# Nanobody substitutions against acylphosphatase

The target is acylphosphatase from Bacillales.

Target sequence: MVRYHILVTGKVQGVGFRRFTQKQAVNLKIVGWVRNKLDGTVEIEAEGKPQNMNDFITLLWQGPLRAVVDQVQSQPIRGLKGYRRFVIKRNG

Starting nanobody, numbered sequentially along the chain: QVQLQESGGGLVQAGGSLRLSCAASGSVSSSDPRTWYRQAPGKQREWVATMLSEDRPVYASSVEGRFTLSRDNAKNTVYLQMNSLKPEDTAVYYCNLLKDGRLYWGQGTQVTVSS

Predicted starting complex, target first:
């Protein structure tokens, strides 16, 4: 189990990105959350098995059909929060 | 460090086939996802297909049923078999690889489909 903080930049808000992220996370047994940020980015915190995390991040680079992803910045975080689900979190 | 090299592009008539190769060198694993994108002049880069871990391919709807991914692990190479090519498939095809949160890109290979 690994934990990552992820920021997605580009045309990524108002294009179904949070729902896309949640769907892929459920399929890959990734737990955590996704939210829109006021600066126009999408922020994610994710926990899962390393192989599933690589697949998850790769799919974030794709995004949903209407998205244009410029950058996916991912950083490992020490320790697990122990999330149980993948949720869409309130905007911050 | 990872390096990628695409090859196999060329000129082909509509209805024809090409096989693209994406060879990886350096510290890579068969668990490192490999993705094909394409870009036609004046258009945005378009996702084509991804070989996820455990050789699980996913395809864009515009190519599903015509394009097939495969992998040769001994050569660290992912292939894109392109059948039933159409003029709208004309583009530079790029391969990338994701390893430890970092993307590595190849230089691209030109595919031209004439009618």
């Amino acid at each position: 189990m690994v934990r990552y903080h992820i920021l997605v930049t580009g045309k990524v808000q108002g294009v179904g990105f949070r729902r896309f992220t949640q769907k892929q996370a459920v399929n890959l047994k990734i737990v955590g959350w996704v939210r829109n940020k006021l600066d126009g980015t999408v922020e994610i915190e994710a926990e899962g098995k390393p192989q599933n995390m690589n697949d998850f991040i790769t799919l974030l680079w794709q995004g949903p059909l209407r998205a244009v992803v410029d950058q996916v910045q991912s950083q490992p975080i020490r320790g697990l929060k122990g999330y149980r689900r993948f949720v869409i979190k309130r905007n911050g | 460090q990872v390096q990628l090299q695409e090859s196999g592009g060329g000129l082909v008539q509509a209805g024809g086939s090409l096989r693209l190769s994406c060879a990886a060198s350096g510290s890579v694993s068969s668990s490192d996802p490999r993705t094909w994108y394409r870009q036609a002049p004046g258009k945005q880069r378009e996702w084509v297909a991804t070989m996820l871990s455990e050789d699980r391919p996913v395809y864009a709807s515009s190519v599903e049923g015509r394009f097939t991914l495969s992998r040769d692990n001994a050569k660290n190479t992912v292939y894109l078999q392109m059948n039933s090519l159409k003029p709208e498939d004309t583009a530079v095809y790029y391969c990338n690889l994701l390893k430890d949160g970092r993307l590595y890109w190849g230089q691209g290979t030109q595919v031209t489909v004439s009618s």

All structures and binding outcomes here are computed predictions, not measurements.

## Trial 1: Leu52→Asn

The binder's Leu52, in CDR2, packs against the target's helical residues Asp55 and Leu59. What does Leu52→Asn do?

Result: Predicted binding is weaker, and the starting design stays. The variant cannot be placed on the target with confidence. A polar amide is probably a poor partner for the target's Leu59.

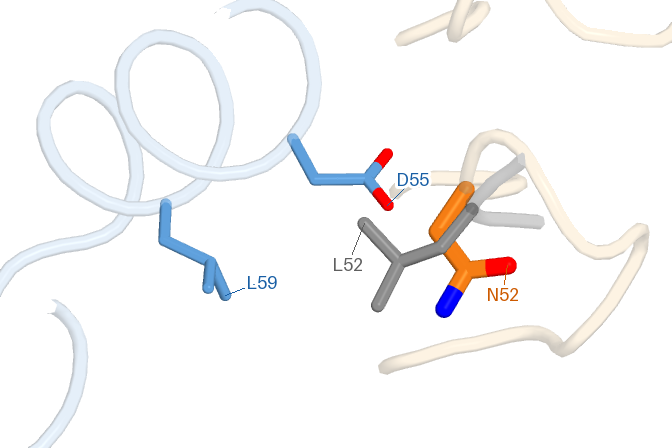
Leu52→Asn beside target Asp55 and Leu59, with the old side chain gray, the new one orange and target residues blue. These views use one predicted model apiece and draw its polar contacts as dashes; some don't hold up in repeat predictions, and the text doesn't count them.

## Trial 2: Leu98→Val

In CDR3, the binder's Leu98 rests on the target's helical Ile57 and Thr58. How does Leu98→Val compare?

Result: Computed binding goes up sharply, making this the best design so far. Valine keeps those contacts and adds target Asn54. Binder Tyr37 gains a hydrogen bond to the backbone of target Gln62, and the backbone of binder Asp100 bonds to target Tyr4 and Asn54. The shorter hydrophobic side chain may let the nanobody settle closer.

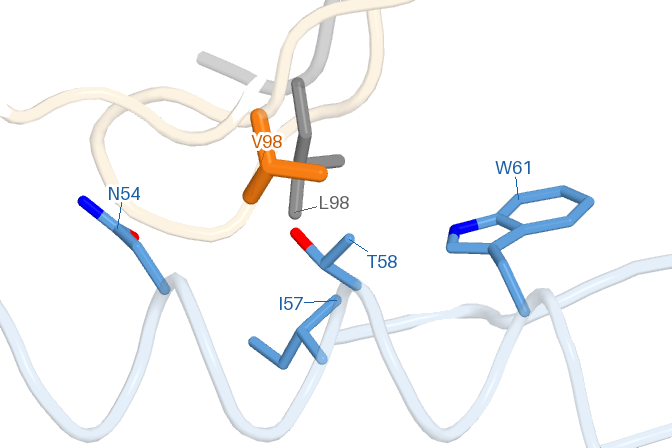
Leu98→Val with target Asn54, Ile57, Thr58 and Trp61.

## Trial 3: Val98→Asp

The binder's Val98 now sits against target Asn54, Ile57 and Thr58. What follows from Val98→Asp?

Result: This variant is expected to be a much weaker binder, so valine stays. No reliable binding arrangement emerges, likely because burying a charge beside target Ile57 is costly.

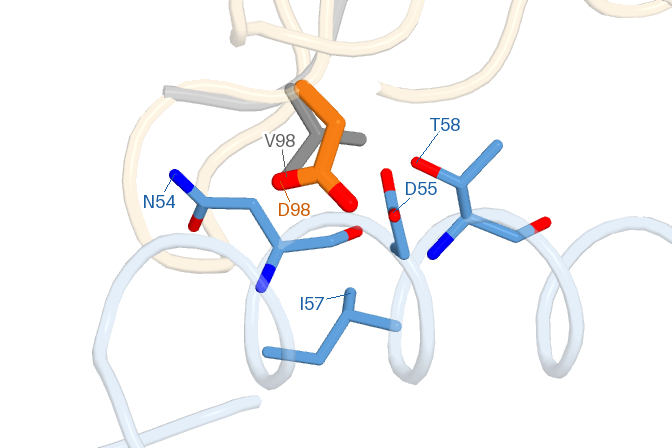
Val98→Asp, overlaid on the earlier pose, with target Asn54, Asp55, Ile57 and Thr58.

## Trial 4: Asp100→Met

The binder's Asp100, in CDR3, hydrogen-bonds through its backbone to target Tyr4 and Asn54. Does Asp100→Met make a difference?

Result: Predicted binding is weaker, and aspartate is kept. The bond to target Asn54 survives, but the one to Tyr4 disappears, as does a bond from binder Glu54 to target Gln51. Aspartate may help shape the loop so that its backbone meets the target.

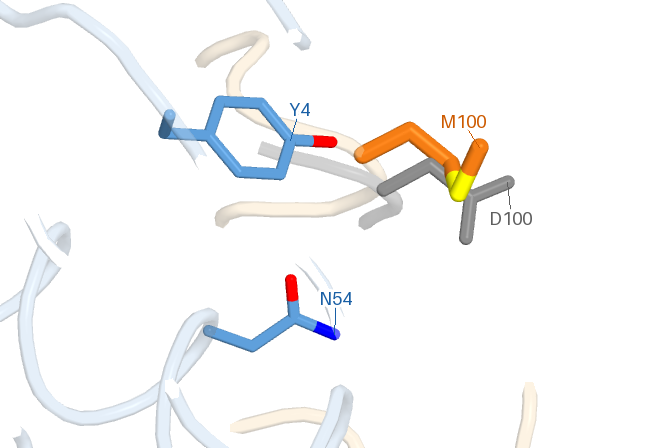
Asp100→Met with target Tyr4 and Asn54.

## Trial 5: Lys99→Tyr

Lys99, in the binder's CDR3, only grazes target Asn54. How does Lys99→Tyr fare?

Result: Computed binding goes down, so lysine remains. Tyrosine makes the same glancing contact, which leaves the decline unexplained.

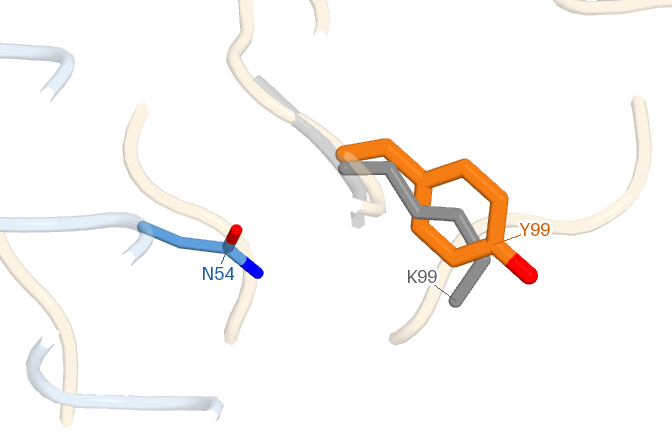
Lys99→Tyr near target Asn54.

## Trial 6: Ser31→Ala

The binder's Ser31, in CDR1, lies against the target's helical Gln51. What is the effect of Ser31→Ala?

Result: Predicted binding is about the same, and serine is retained. Alanine still touches target Gln51, although binder Glu54 loses its hydrogen bond to that residue. Neither that bond nor the serine hydroxyl seems essential.

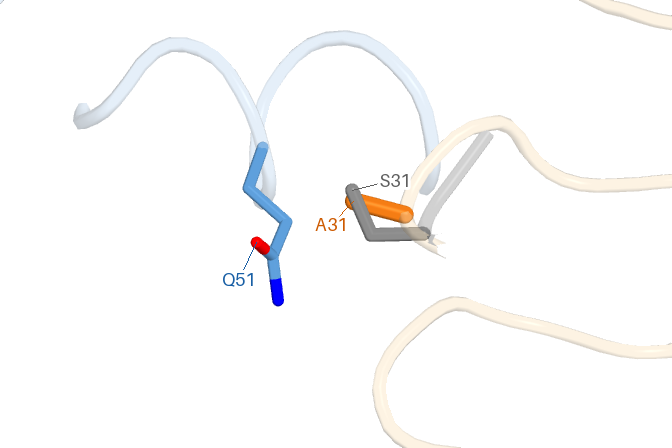
Ser31→Ala beside target Gln51.

## Trial 7: Ser53→Asp

In CDR2, the binder's Ser53 packs against target Gln51 and hydrogen-bonds to Gln51 and Asp55, also reaching Asp55 through its backbone. What happens with Ser53→Asp?

Result: A much weaker binder is expected, so serine stays. The modelled complex becomes uncertain. Repulsion between the new carboxylate and target Asp55 is a plausible cause.

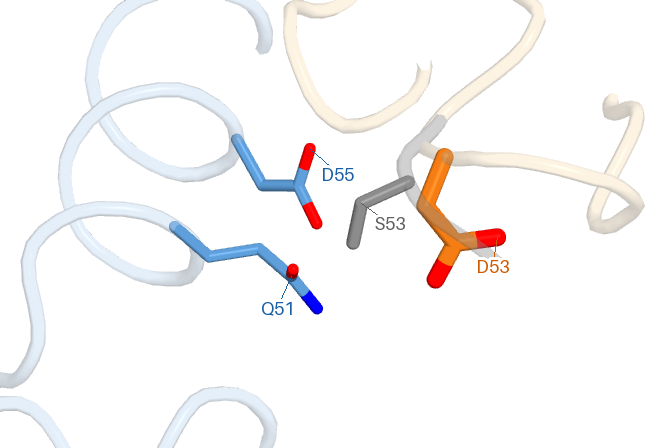
Ser53→Asp, overlaid on the earlier pose, with target Gln51 and Asp55.

## Trial 8: Leu103→Phe

The binder's Leu103, in CDR3, leans on the target's helical Trp61. How does Leu103→Phe change things?

Result: Computed binding goes down, and the substitution is dropped. Phenylalanine touches target Ile57 and Val72 as well as Trp61. However, binder Val98 loses target Ile57, and binder Tyr37 loses its bond to target Gln62. The ring appears to gain contacts by crowding out others.

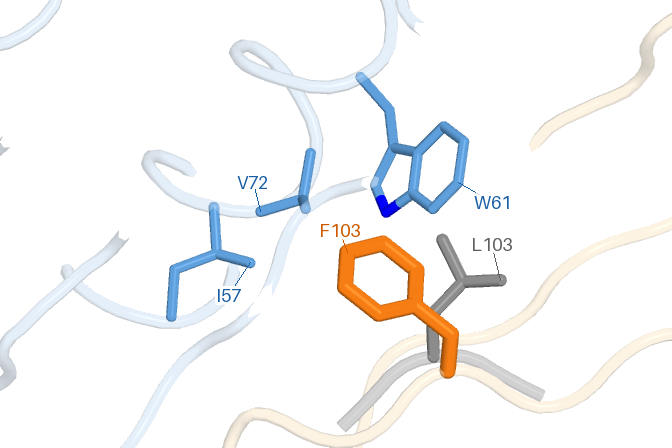
Leu103→Phe with target Ile57, Trp61 and Val72.

## Trial 9: Gly101→Arg

The backbone of the binder's Gly101, in CDR3, hydrogen-bonds to target Asn54 and to Ser74 on a strand. What does Gly101→Arg bring?

Result: Predicted binding is far weaker, so glycine is kept. The variant finds no dependable position on the target. A long, charged side chain probably fits badly where the loop runs so close to the surface.

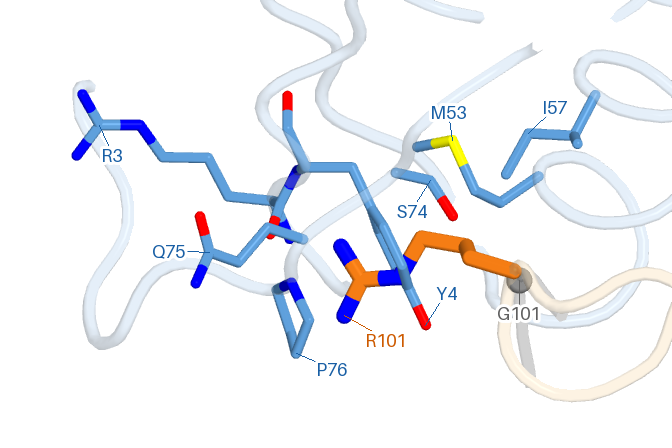
Gly101→Arg, overlaid on the earlier pose, with target residues including Tyr4, Met53, Ile57 and Ser74.

## Trial 10: Arg56→Lys

The binder's Arg56, in CDR2, forms a salt bridge with target Asp55. How does Arg56→Lys turn out?

Result: The variant is expected to be a stronger binder and becomes the best design so far. Lysine makes no lasting contact with the target. The salt bridge seems dispensable, but the contacts do not account for the gain.

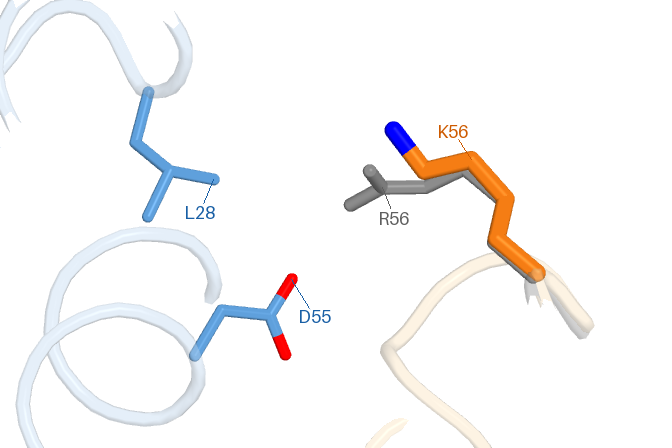
Arg56→Lys with target Leu28 and Asp55.

## Trial 11: Leu103→Arg

The binder's Leu103 still packs against target Trp61. What comes of Leu103→Arg?

Result: Computed binding goes down steeply, and leucine stays. Arginine touches Trp61 too, but binder Val98 loses target Asn54 and Thr58, and binder Ser31 loses target Gln51. Its length and charge may push the nanobody out of position.

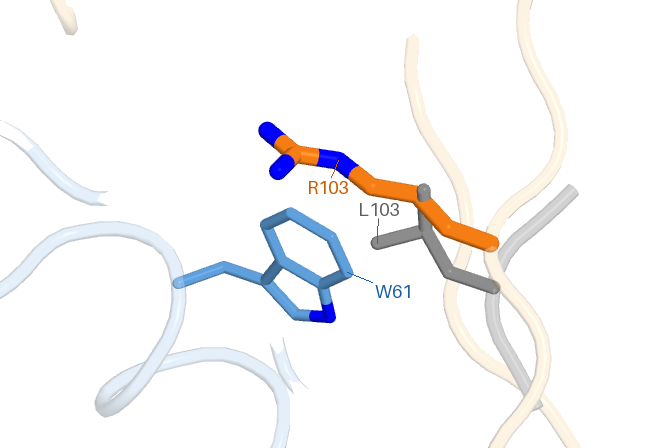
Leu103→Arg beside target Trp61.

## Trial 12: Val98→His

The binder's Val98 nestles among target Asn54, Ile57 and Thr58. What does Val98→His do there?

Result: Predicted binding is much weaker, so valine remains. Histidine packs against target Asn54 and Ile57 and hydrogen-bonds to Thr58 and the Asn54 backbone. Binder Ser31 also gains a bond to target Gln51. Yet the backbone bonds from binder Asp100 to target Tyr4 and from binder Gly101 to target Asn54 vanish, suggesting that the larger ring displaces CDR3.

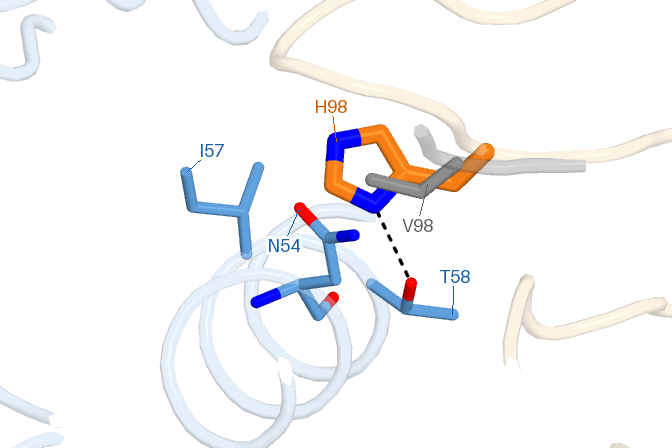
Val98→His with target Asn54, Ile57 and Thr58.

## Trial 13: Leu103→Ala

The binder's Leu103 has target Trp61 as its packing partner. How does Leu103→Ala perform?

Result: Computed binding goes up, giving a new best design so far. Alanine keeps the contact, and the binder's framework Trp105 now reaches target Trp61 as well, while binder Pro33 loses target Asp55. Since phenylalanine and arginine both did worse than leucine, a small side chain probably leaves room for a better fit.

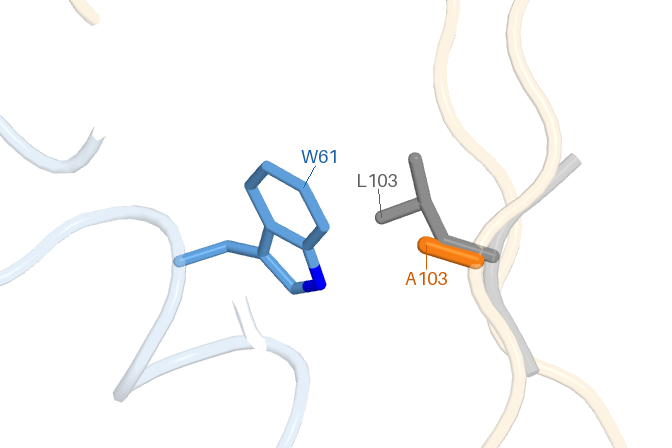
Leu103→Ala beside target Trp61.

## Trial 14: Arg102→Gln

Arg102, in the binder's CDR3, just brushes target Ser74. What changes with Arg102→Gln?

Result: Predicted binding is stronger, and this becomes the best design so far. Glutamine hydrogen-bonds to both the side chain and the backbone of target Ser74, and binder Pro33 regains target Asp55. The shorter amide, able to donate and accept hydrogen bonds, seems well matched to this strand.

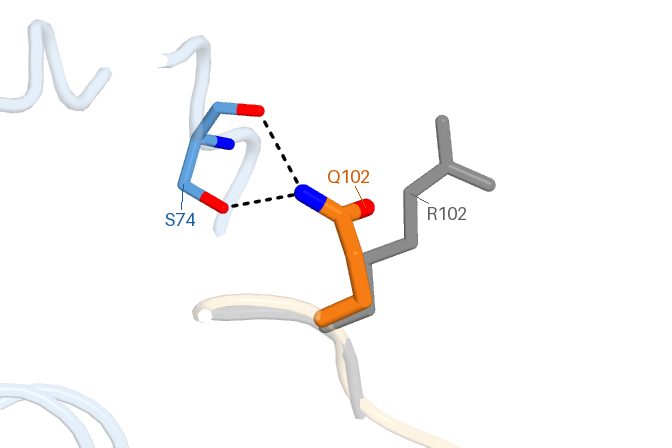
Arg102→Gln beside target Ser74.

## Trial 15: Ser53→Ala

The hydroxyl of the binder's Ser53 hydrogen-bonds to target Gln51 and Asp55. What is the effect of Ser53→Ala?

Result: Computed binding is essentially unchanged, and serine stays. Alanine keeps the packing against target Gln51 and the backbone bond to Asp55, though binder Leu52 loses target Leu59. Given the aspartate result, being small and uncharged appears to matter more than having a hydroxyl.

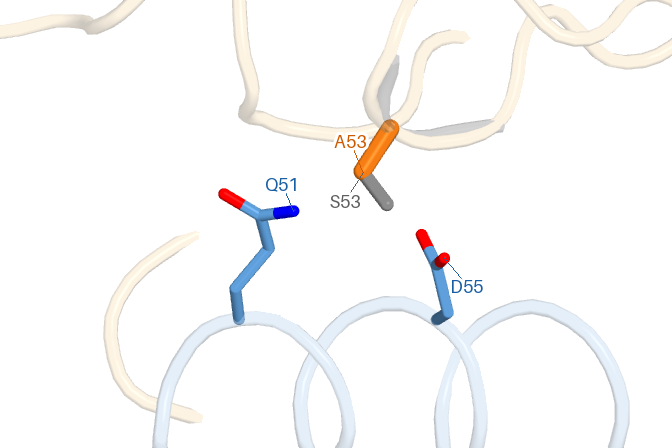
Ser53→Ala with target Gln51 and Asp55.

## Trial 16: Gly101→Leu

The binder's Gly101 meets target Asn54 and Ser74 through backbone hydrogen bonds. How does Gly101→Leu compare?

Result: This is expected to be a weaker binder, so glycine remains. Leucine keeps those bonds and packs against target Tyr4, Met53 and Ile57, but binder Asp100 loses its backbone bond to Tyr4. As with arginine, added bulk probably disturbs the loop's close fit.

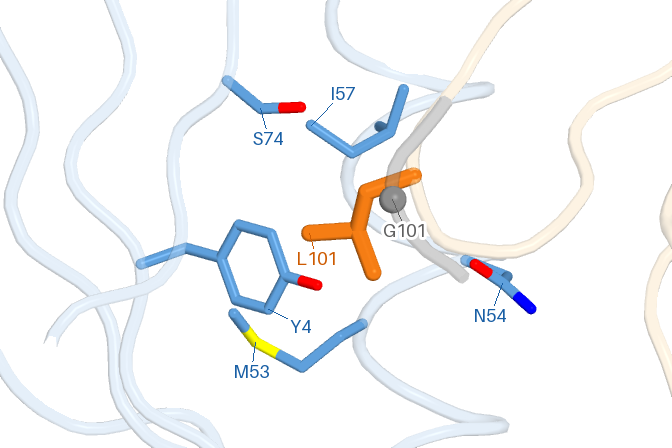
Gly101→Leu with target Tyr4, Met53, Asn54, Ile57 and Ser74.

## Trial 17: Glu54→Gly

By now the binder's Glu54, in CDR2, makes only slight contact with target Gln51. Does Glu54→Gly matter?

Result: Predicted binding holds about level, and glutamate is kept. Glycine has no persistent target contact, so this side chain seems to contribute little.

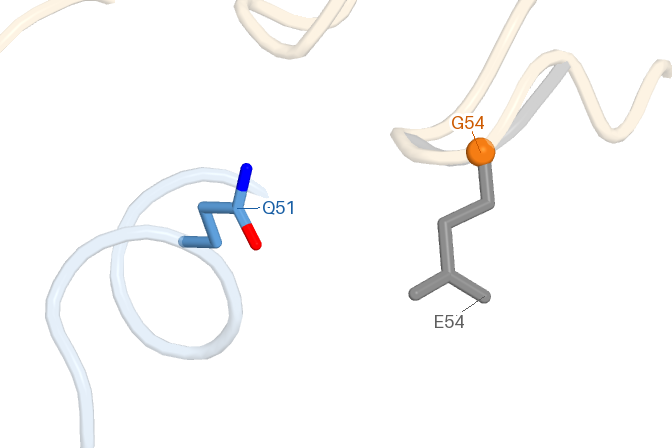
Glu54→Gly near target Gln51.

## The final design

The best design overall comes from trial 14 and carries Arg56→Lys, Leu98→Val, Arg102→Gln and Leu103→Ala. Its predicted binding is far stronger than the starting nanobody's, and its interface is modelled with confidence.

Final sequence: QVQLQESGGGLVQAGGSLRLSCAASGSVSSSDPRTWYRQAPGKQREWVATMLSEDKPVYASSVEGRFTLSRDNAKNTVYLQMNSLKPEDTAVYYCNLVKDGQAYWGQGTQVTVSS

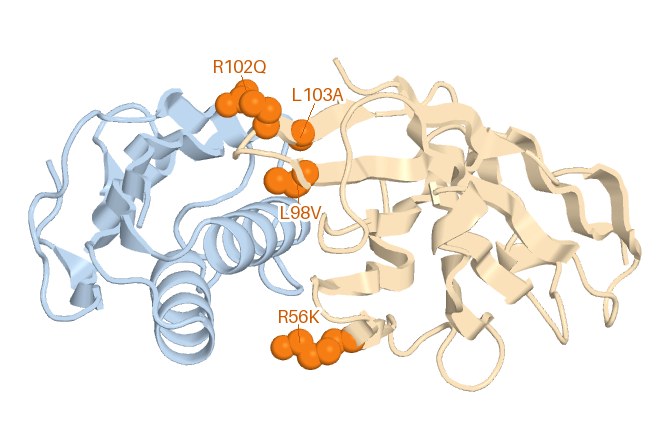
The final complex, with the target pale blue, the binder pale orange and the substituted side chains as orange spheres.

## What this target wants from a binder

The predictions favor a close fit along the target's helical surface from Gln51 to Gln62. In the binder's CDR3, they favor compact, hydrophobic Val98 against target Ile57 and Thr58, and small Ala103 alongside Trp105 at target Trp61. Binder Asp100 and Gly101 provide backbone bonds to target Tyr4, Asn54 and Ser74, while Gln102 offers Ser74 an amide.

In CDR2, the preference is for hydrophobic Leu52 near target Leu59 and a small, neutral residue at 53. Lysine is preferred to arginine at binder position 56 and to tyrosine at 99, for unclear reasons. Binder Ser31 and Pro33 also touch the helix, as do framework Tyr37 and Trp47, and Arg45 bonds to the backbone of target Val69.

The predictions disfavor aspartate at binder positions 53 and 98, asparagine at 52, methionine at 100, and bulk at 98, 101 and 103. Extra contacts there did not make up for lost ones nearby.